Shaping a two-helix minibinder against a Xanthobacter oxidoreductase

The surface that the binder covers on this NAD(P)-dependent oxidoreductase from Xanthobacter is a broad hydrophobic patch, built from strands and flanking helices and edged with lysine and arginine. The binder, 63 residues long, lays two helices across it. Every structure and outcome described here is computed, and none has been measured.

Target sequence: MIIENTRITIHKSNICLVGQGTIGSLTRTLIALGAHVHVAARNPVQRAAAYAAGAESAPLEALPELLPRMDIVIGSVPLQILGEDLLRLLPAHALLVDVAAPPGTIDRDAAAALGLKSIWARGMGSRAPVTVGRSQWSGISRRIAEIRNDRSGS

Starting binder sequence: SKSPEEIEEEYQELLDEMVEAFVEIIEEAEENGGLSEDEMEELLIEFIEDFLEVVQALREALN

The predicted pose of the binder on its target:
């Protein structure tokens, strides 16, 4: 594995977590990978916890200021905070990920109408085989590996 | 040589394809009993890494 050239690719990325959801291994892993993690939460205790974990933290009222520069927005509370007015502030490339129970954090209909990239990631059981996705992803993985090689090779 | 608009379009198409493929993986998993929270988180982290790699490549290509 080529460590020096590939480990820095995420350090210029901005990721926003929205809500009072758990600052779990997802947040800590993204920080360890070098992403700039911003946690927007209503509760000052949650904001202090985010700061202690190495994220920037902000109240929910700061979302209009934060969203225009986000690459990924992750919704973690079952209350639709991210409606059409906020979603239209996102860059065209932005990815929306909703990990909350229904109704979710993100207005999915508004996201679709705006043409935004969105994933509803629900954990339900443990019977799905991990291998189900490998064949569908293999072609995409090759294209990503070629992008990586071109960036490091010149 | 490609124009900035052509470069943007190609990268946006790749990002769209990546999301569509990932959604299909999740939907297939749900039809087959779903993923645990740990399995979902692991899959999301891997996807996020790849997604951000492509976004950074786009930024570099556009300067």

Each design is made from the best one so far, called the current lead, and is compared with it. Mutations are always in the binder.

The first design, Gln56 to Arg, is predicted to match the current lead. Gln56, in the second helix, packs against the target's Lys12 and hydrogen-bonds to its Ser13, whereas arginine lies against target Thr9. Contacts elsewhere are both gained and lost, and the exchange appears to be even. The starting design remains the lead.

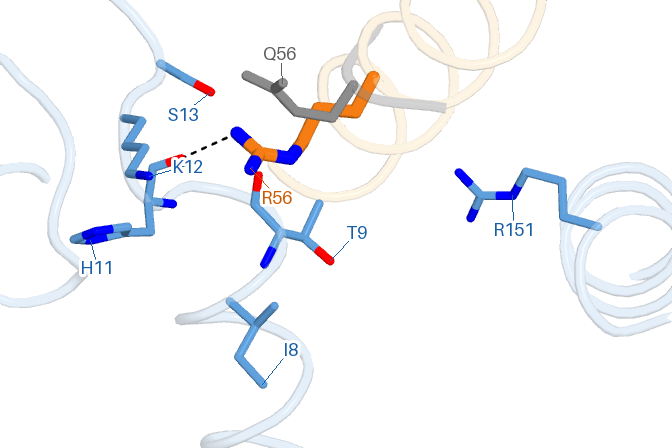
Gln56 to Arg near target Thr9, Lys12 and Ser13, with the old side chain gray, the new one orange and target residues blue. Throughout, dashed lines are the polar contacts of just the one model drawn; some don't hold up in repeat predictions, and the text doesn't count them.

Together, Glu41 to Arg, Leu44 to Phe and Ala57 to Ser make the predicted interaction far weaker. In the lead's second helix, Glu41 hydrogen-bonds to target Ser25 and the Leu26 backbone, Leu44 packs against target Val97 and Ala121, and Ala57 meets target Arg151. The variant cannot be placed reliably, so charge reversal at 41 and crowding at 44 are only possible causes.

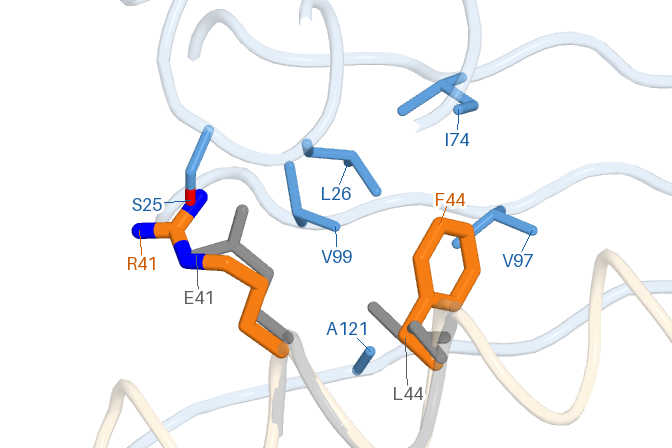
Leu44 to Phe and Glu41 to Arg, laid onto the earlier pose, with target Ser25, Leu26, Val97 and Ala121.

The Phe51 to Ile variant is expected to bind far less strongly than the current lead. Phe51 reaches from the second helix to the target's Ile72, Leu95 and Lys117, and without it no dependable binding arrangement emerges. Isoleucine is also hydrophobic, so the site probably needs the reach and flat face of an aromatic ring.

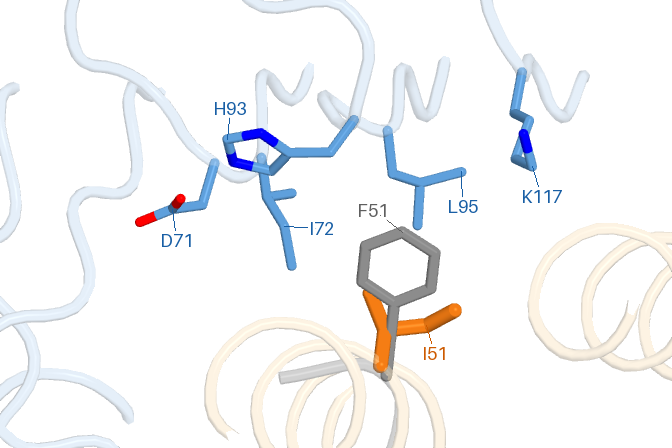
Phe51 to Ile with target Ile72, Leu95 and Lys117.

Phe22 to Leu, Ile25 to Leu and Ile45 to Leu presumably give an inferior binder, by prediction. Each leucine keeps its predecessor's target partners: Ile119 for position 22, Gly133 and Trp137 for 25, and Leu26 and Thr29 for 45. The first two even add target Trp137 and Val132, respectively. However, binder Met18 leaves Trp137 and binder Gln56 loses its hydrogen bond, suggesting that conservative swaps can unsettle the wider fit.

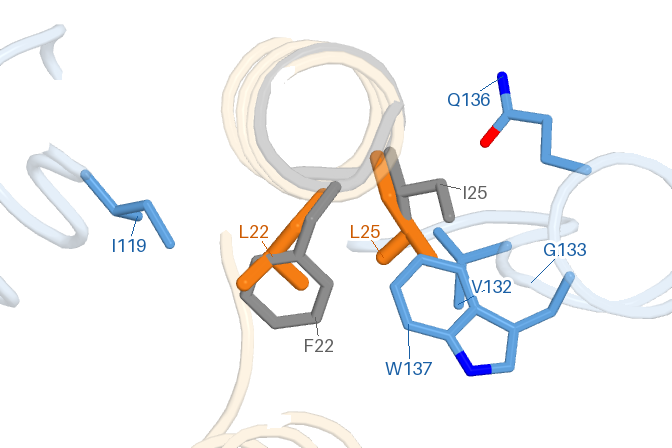
Ile25 to Leu and Phe22 to Leu with target Ile119, Val132, Gly133 and Trp137.

Glu28 to Leu falls far short of the current lead in the predictions. Both side chains rest on target Val132 from the end of the first helix. New contacts form elsewhere, but binder Ala21 and Ile25 come away from target Trp137, and binder Asp50 from target Ile144. This disturbed packing may be the cost, since the local contact does not explain it.

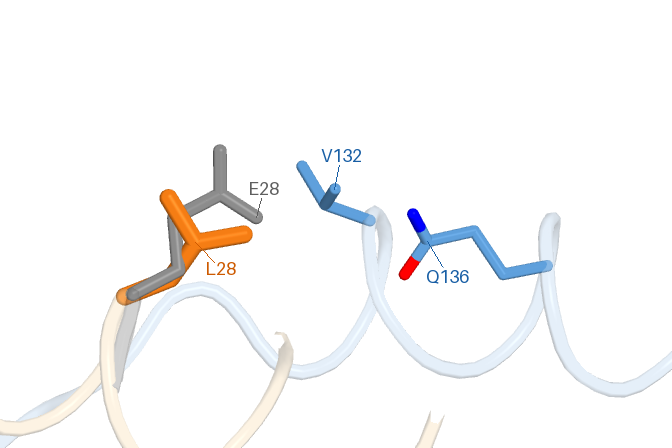
Glu28 to Leu with target Val132 and Gln136.

With Val19 to Pro, Asp50 to Asn and Phe51 to Tyr, the modelled interaction becomes far weaker. In the lead, Val19 and Phe51 both touch target Lys117, and Asp50 forms a salt bridge with target Arg148. The variant has no trustworthy placement. Proline tends to break a helix and asparagine removes the bridging charge, but the three effects cannot be separated.

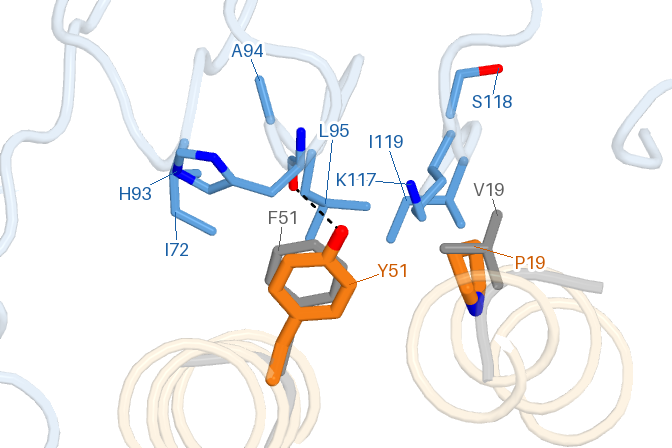
Phe51 to Tyr and Val19 to Pro with target Ile72, His93, Leu95 and Lys117.

The Gln12 to Asp variant is predicted to bind more strongly than the current lead. Gln12, in the first helix, packs against target His93 and hydrogen-bonds to target Lys117. Aspartate instead forms a salt bridge with that lysine, which binder Asp16 also engages. The added negative charge seems to outweigh the loss of some packing on target Trp137 and a salt bridge to target Arg151. This design becomes the lead, with some contacts rearranged.

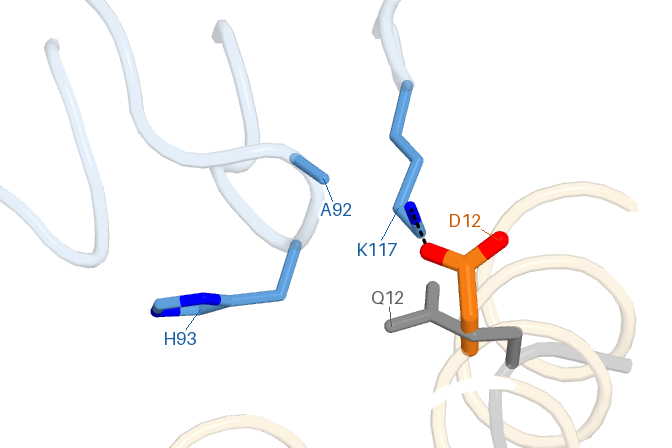
Gln12 to Asp with target His93 and Lys117.

Glu37 to Asp, Glu41 to Gln and Gln56 to Met yield a binder computed to be far inferior. Position 37 trades packing on target Met124 for a salt bridge with target Arg122. Gln41 keeps the hydrogen bond to target Ser25 but loses hold of Leu26, and Met56 cannot keep the one to target Ser13. The new bridge apparently does not compensate, though no single mutation can be blamed.

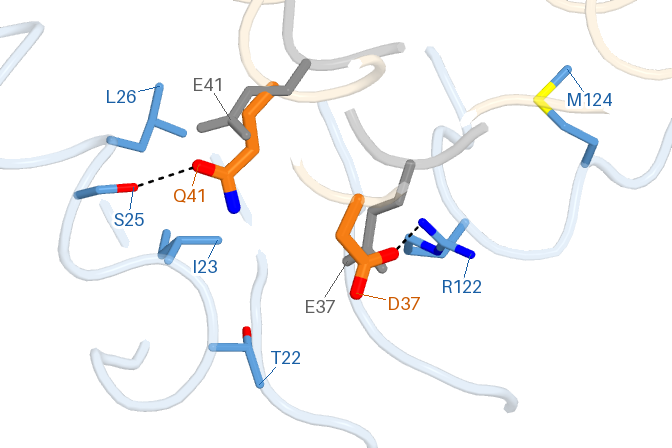
Glu41 to Gln and Glu37 to Asp with target Ser25, Leu26, Arg122 and Met124.

The set Asp16 to Ser, Val23 to Gln and Glu49 to Ala performs about as well as the current lead in the predictions. Ser16 gives up the salt bridge to target Lys117, and Ala49 the packing on target Leu33. Gln23, however, reaches target Trp120, packing against it and hydrogen-bonding to its backbone, where valine only grazed the neighbouring strand. Gains and losses may cancel, and the lead is unchanged.

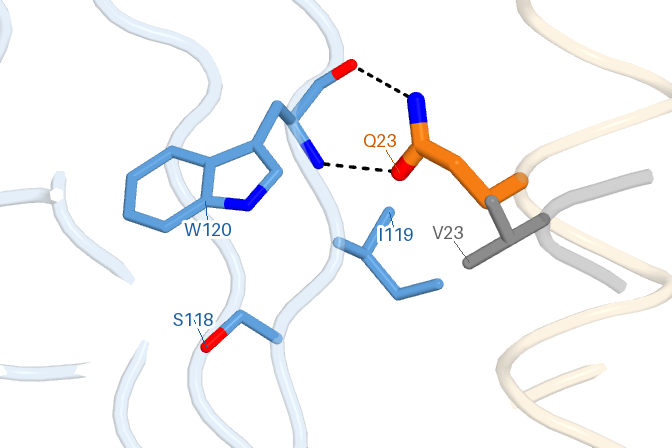
Val23 to Gln with target Ser118, Ile119 and Trp120.

Glu17 to Arg, Glu41 to Thr and Glu42 to Arg leave the predicted interaction neither stronger nor weaker. Arg17 forfeits a salt bridge with target Arg143, Thr41 only brushes target Ser25, and position 42 has no stable partner before or after. The hydrogen bonds of Glu41 therefore seem dispensable, at least in this combination. The lead stays.

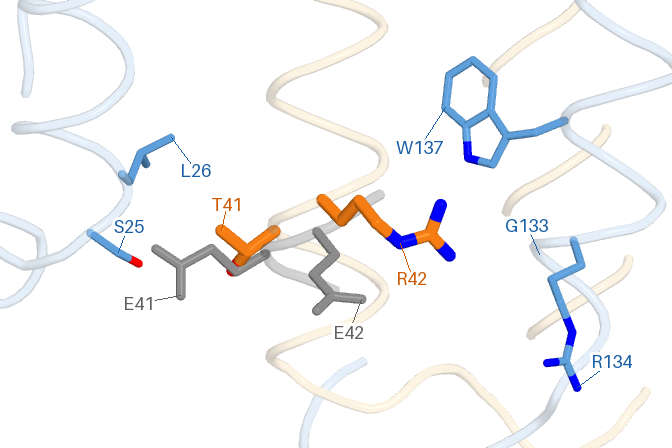
Glu41 to Thr and Glu42 to Arg with target Ser25, Leu26 and Arg134.

The variant with Glu28 to Ala, Glu39 to Thr and Glu49 to Ala is expected to bind less strongly than the current lead. Position 28 loses a faint contact with target Gln136, position 39 leaves target Pro129, and position 49 moves from target Leu33 to Thr6 and Ile10. Ala49 was tolerated in an earlier set, which casts some suspicion on the other two mutations.

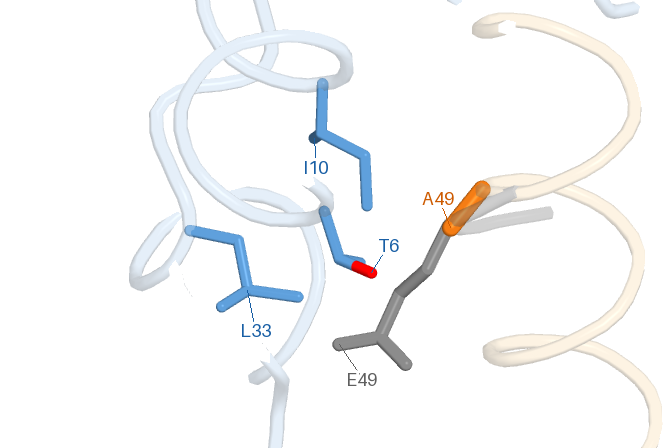
Glu49 to Ala with target Thr6, Ile10 and Leu33.

In predicted binding, Ile7 to Gln, Glu17 to Thr and Leu35 to Glu make the binder far inferior. In the lead, Ile7 has no stable partner, Glu17 pairs with target Arg143, and Leu35, in the loop between the helices, packs against target Val130. No reliable complex is obtained. Since the Glu17 bridge has been lost before without net harm, putting a charge in place of the loop's hydrophobic contact is a plausible cause.

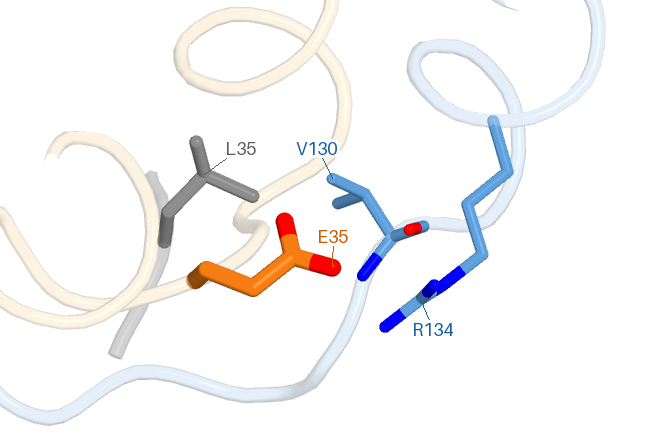
Leu35 to Glu, laid onto the earlier pose, with target Val130 and Arg134.

The combination of Ala21 to Ser, Ile48 to Leu and Gln56 to Leu is predicted to underperform the current lead by a wide margin. Ser21 still meets target Ile140, now with a polar group against a hydrocarbon. Leu48 keeps target Ile72 but loses Leu30, and Leu56 exchanges the hydrogen bond to target Ser13 for packing on Ile8. These modest shifts do not clearly account for so large a drop.

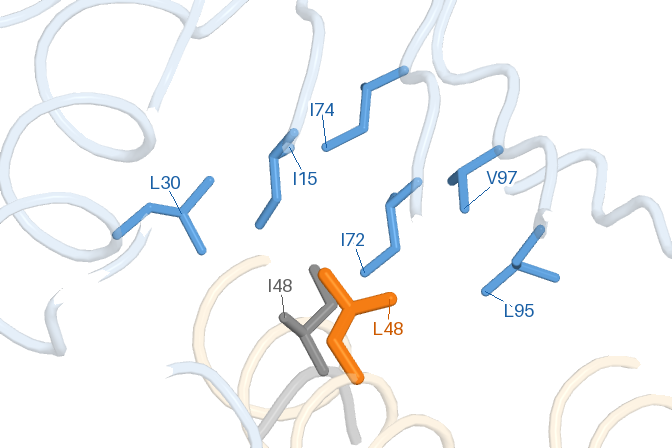
Ile48 to Leu with target Leu30 and Ile72.

Glu46 to Ala, Phe47 to Met and Glu49 to Ser weaken the modelled interaction. Position 46 only skims target Trp137 either way, and Ser49 swaps packing on target Leu33 for a hydrogen bond to Thr9. Phe47 spans the target's Leu95, Ile119 and Trp137, whereas methionine scarcely reaches Ile119. Losing this central ring is the likeliest explanation, although it is not tested alone.

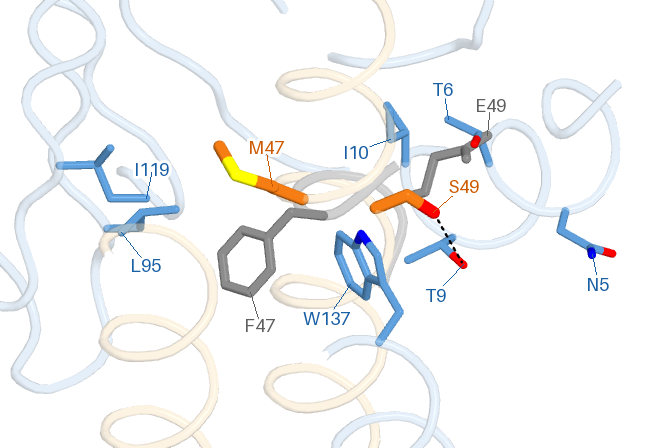
Glu49 to Ser and Phe47 to Met with target Thr9, Leu95, Ile119 and Trp137.

The Ser1 to His variant is computed to bind less strongly than the current lead. Neither residue, at the binder's amino terminus, makes a lasting contact with the target, so the contacts offer no explanation.

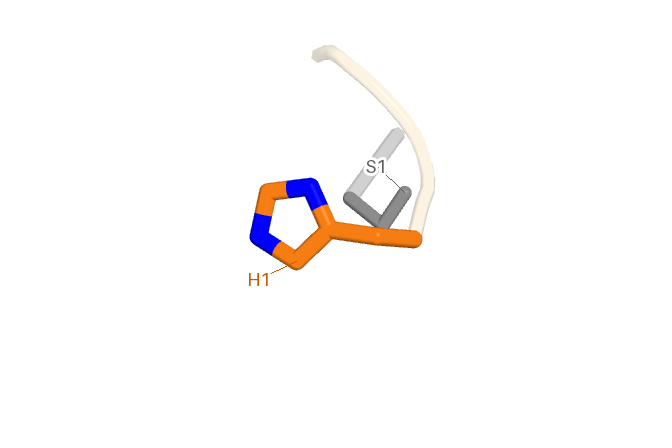
Ser1 to His, with the old binder laid onto the new pose and no target residue close enough to draw.

Tyr11 to Arg presumably makes a far inferior binder, going by the prediction. Tyr11, in the first helix, has no stable target partner in the lead, while arginine packs against target Ile147. A positive charge near target Arg151 may be unwelcome, or the tyrosine may support the binder's own fold. The contacts do not settle the matter.

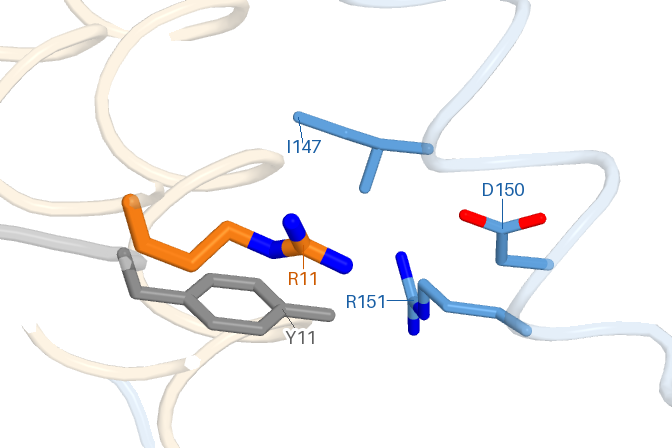
Tyr11 to Arg with target Ile147, Asp150 and Arg151.

The set Val23 to Gln, Phe51 to Tyr and Glu53 to Arg is predicted to outperform the current lead. Gln23 again packs on target Trp120 and bonds to its backbone. Tyr51 keeps the ring's contacts with target Ile72, Leu95 and Lys117 and adds a hydrogen bond to the target's His93 backbone. Arg53 gives up a salt bridge with target Arg148 and sits close to that like charge, but packs against it and target Ile8, bonding to the Ile8 backbone.

Backbone hydrogen bonds are thus a likely source of the gain, though the credit cannot be divided. The result also suggests that tyrosine was not what sank the earlier proline-containing design. All three mutations pass into the new lead.

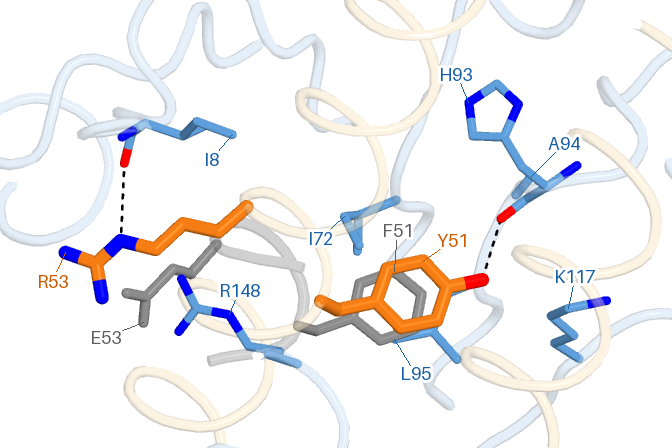
Phe51 to Tyr and Glu53 to Arg with target Ile8, Ile72, His93, Leu95 and Arg148.

On this lead, Gln56 to Arg makes the predicted interaction neither stronger nor weaker. Glutamine now only grazes target Thr9, and arginine packs against it. Elsewhere, binder Glu30 gains a hydrogen bond to the target's Arg122 backbone while binder Glu28 loses one to target Gln136. Either long polar residue seems to serve at 56, and glutamine stays.

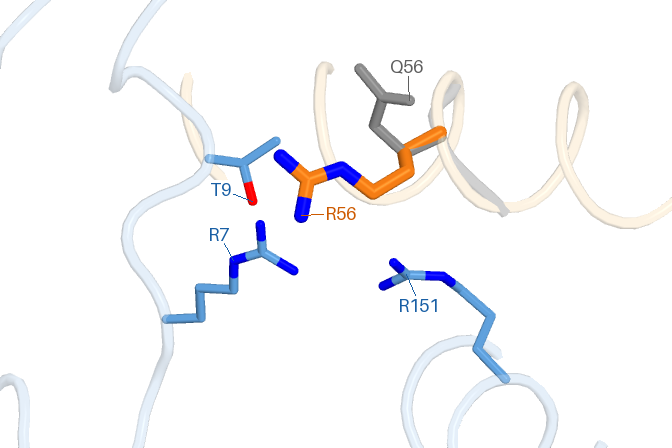
Gln56 to Arg, with the old binder laid onto the new pose, near target Arg7, Thr9 and Arg151.

The variant with Lys2 to Ile, Ile26 to Thr and Leu44 to Tyr is expected to bind far less strongly than the current lead. Position 2 remains without a partner, and Thr26 loses the packing on target Ala121. Tyr44 extends beyond target Val97 to Ile119 and Ala121, but the binder shifts, and its Met18, Val19 and Met40 lose hydrophobic contacts. The larger ring may wedge the surfaces apart.

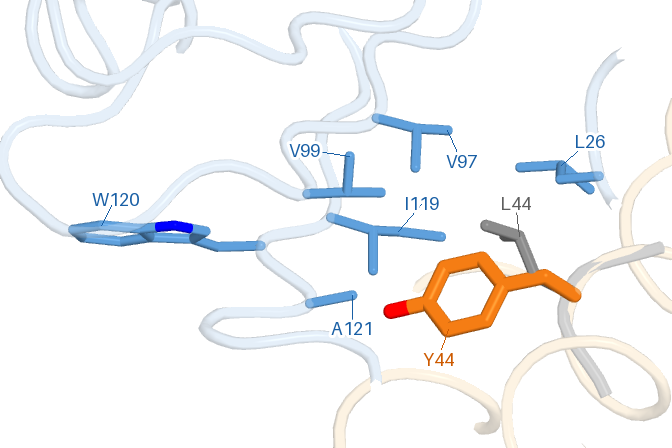
Leu44 to Tyr with target Val97, Ile119 and Ala121.

The best design overall carries Gln12 to Asp, Val23 to Gln, Phe51 to Tyr and Glu53 to Arg. It is predicted to bind far better than the starting design, with a confidently modelled interface.

Final binder sequence: SKSPEEIEEEYDELLDEMVEAFQEIIEEAEENGGLSEDEMEELLIEFIEDYLRVVQALREALN

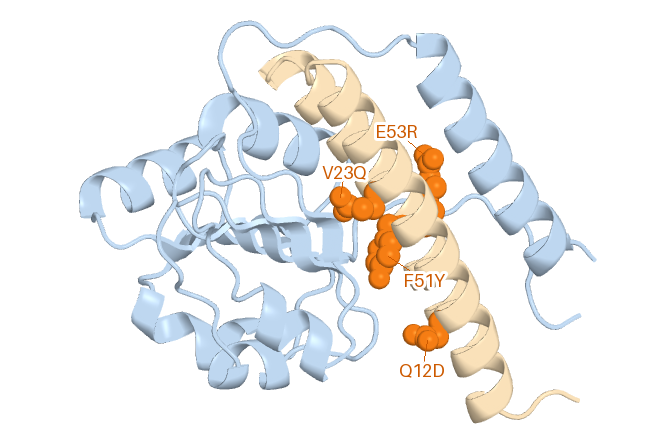
The final complex, with the target pale blue, the binder pale orange and the side chains that differ from the start as orange spheres.

For this target, the predictions favor a closely fitted hydrophobic core. The binder's Phe22 and Phe47 cover target Ile119, its Ile25 lies on target Trp137 and Ile140, and its Leu44, Ile45, Ile48 and Leu52 cover target Val97, Leu26 and Ile72. Position 51 calls for an aromatic ring, and tyrosine there can also bond to the target's His93 backbone.

Around that core, the predictions favor aspartate at binder position 12, joining Asp16 at target Lys117, while binder Asp50 and Arg59 pair with target Arg148 and Asp71. Gln23 and Arg53, which reach exposed target backbone, are favored as a group with Tyr51. Binder positions 17, 41, 42 and 49 tolerate some change, and 56 accepts glutamine or arginine.

The clearest mutations to avoid are isoleucine at 51, leucine at 28 and arginine at 11, with histidine at 1 a smaller, unexplained setback. Aromatic rings at 44, methionine at 47, proline at 19, a charge at 35 and hydrophobic residues at 56 also look unfavorable, though they appear only alongside other mutations.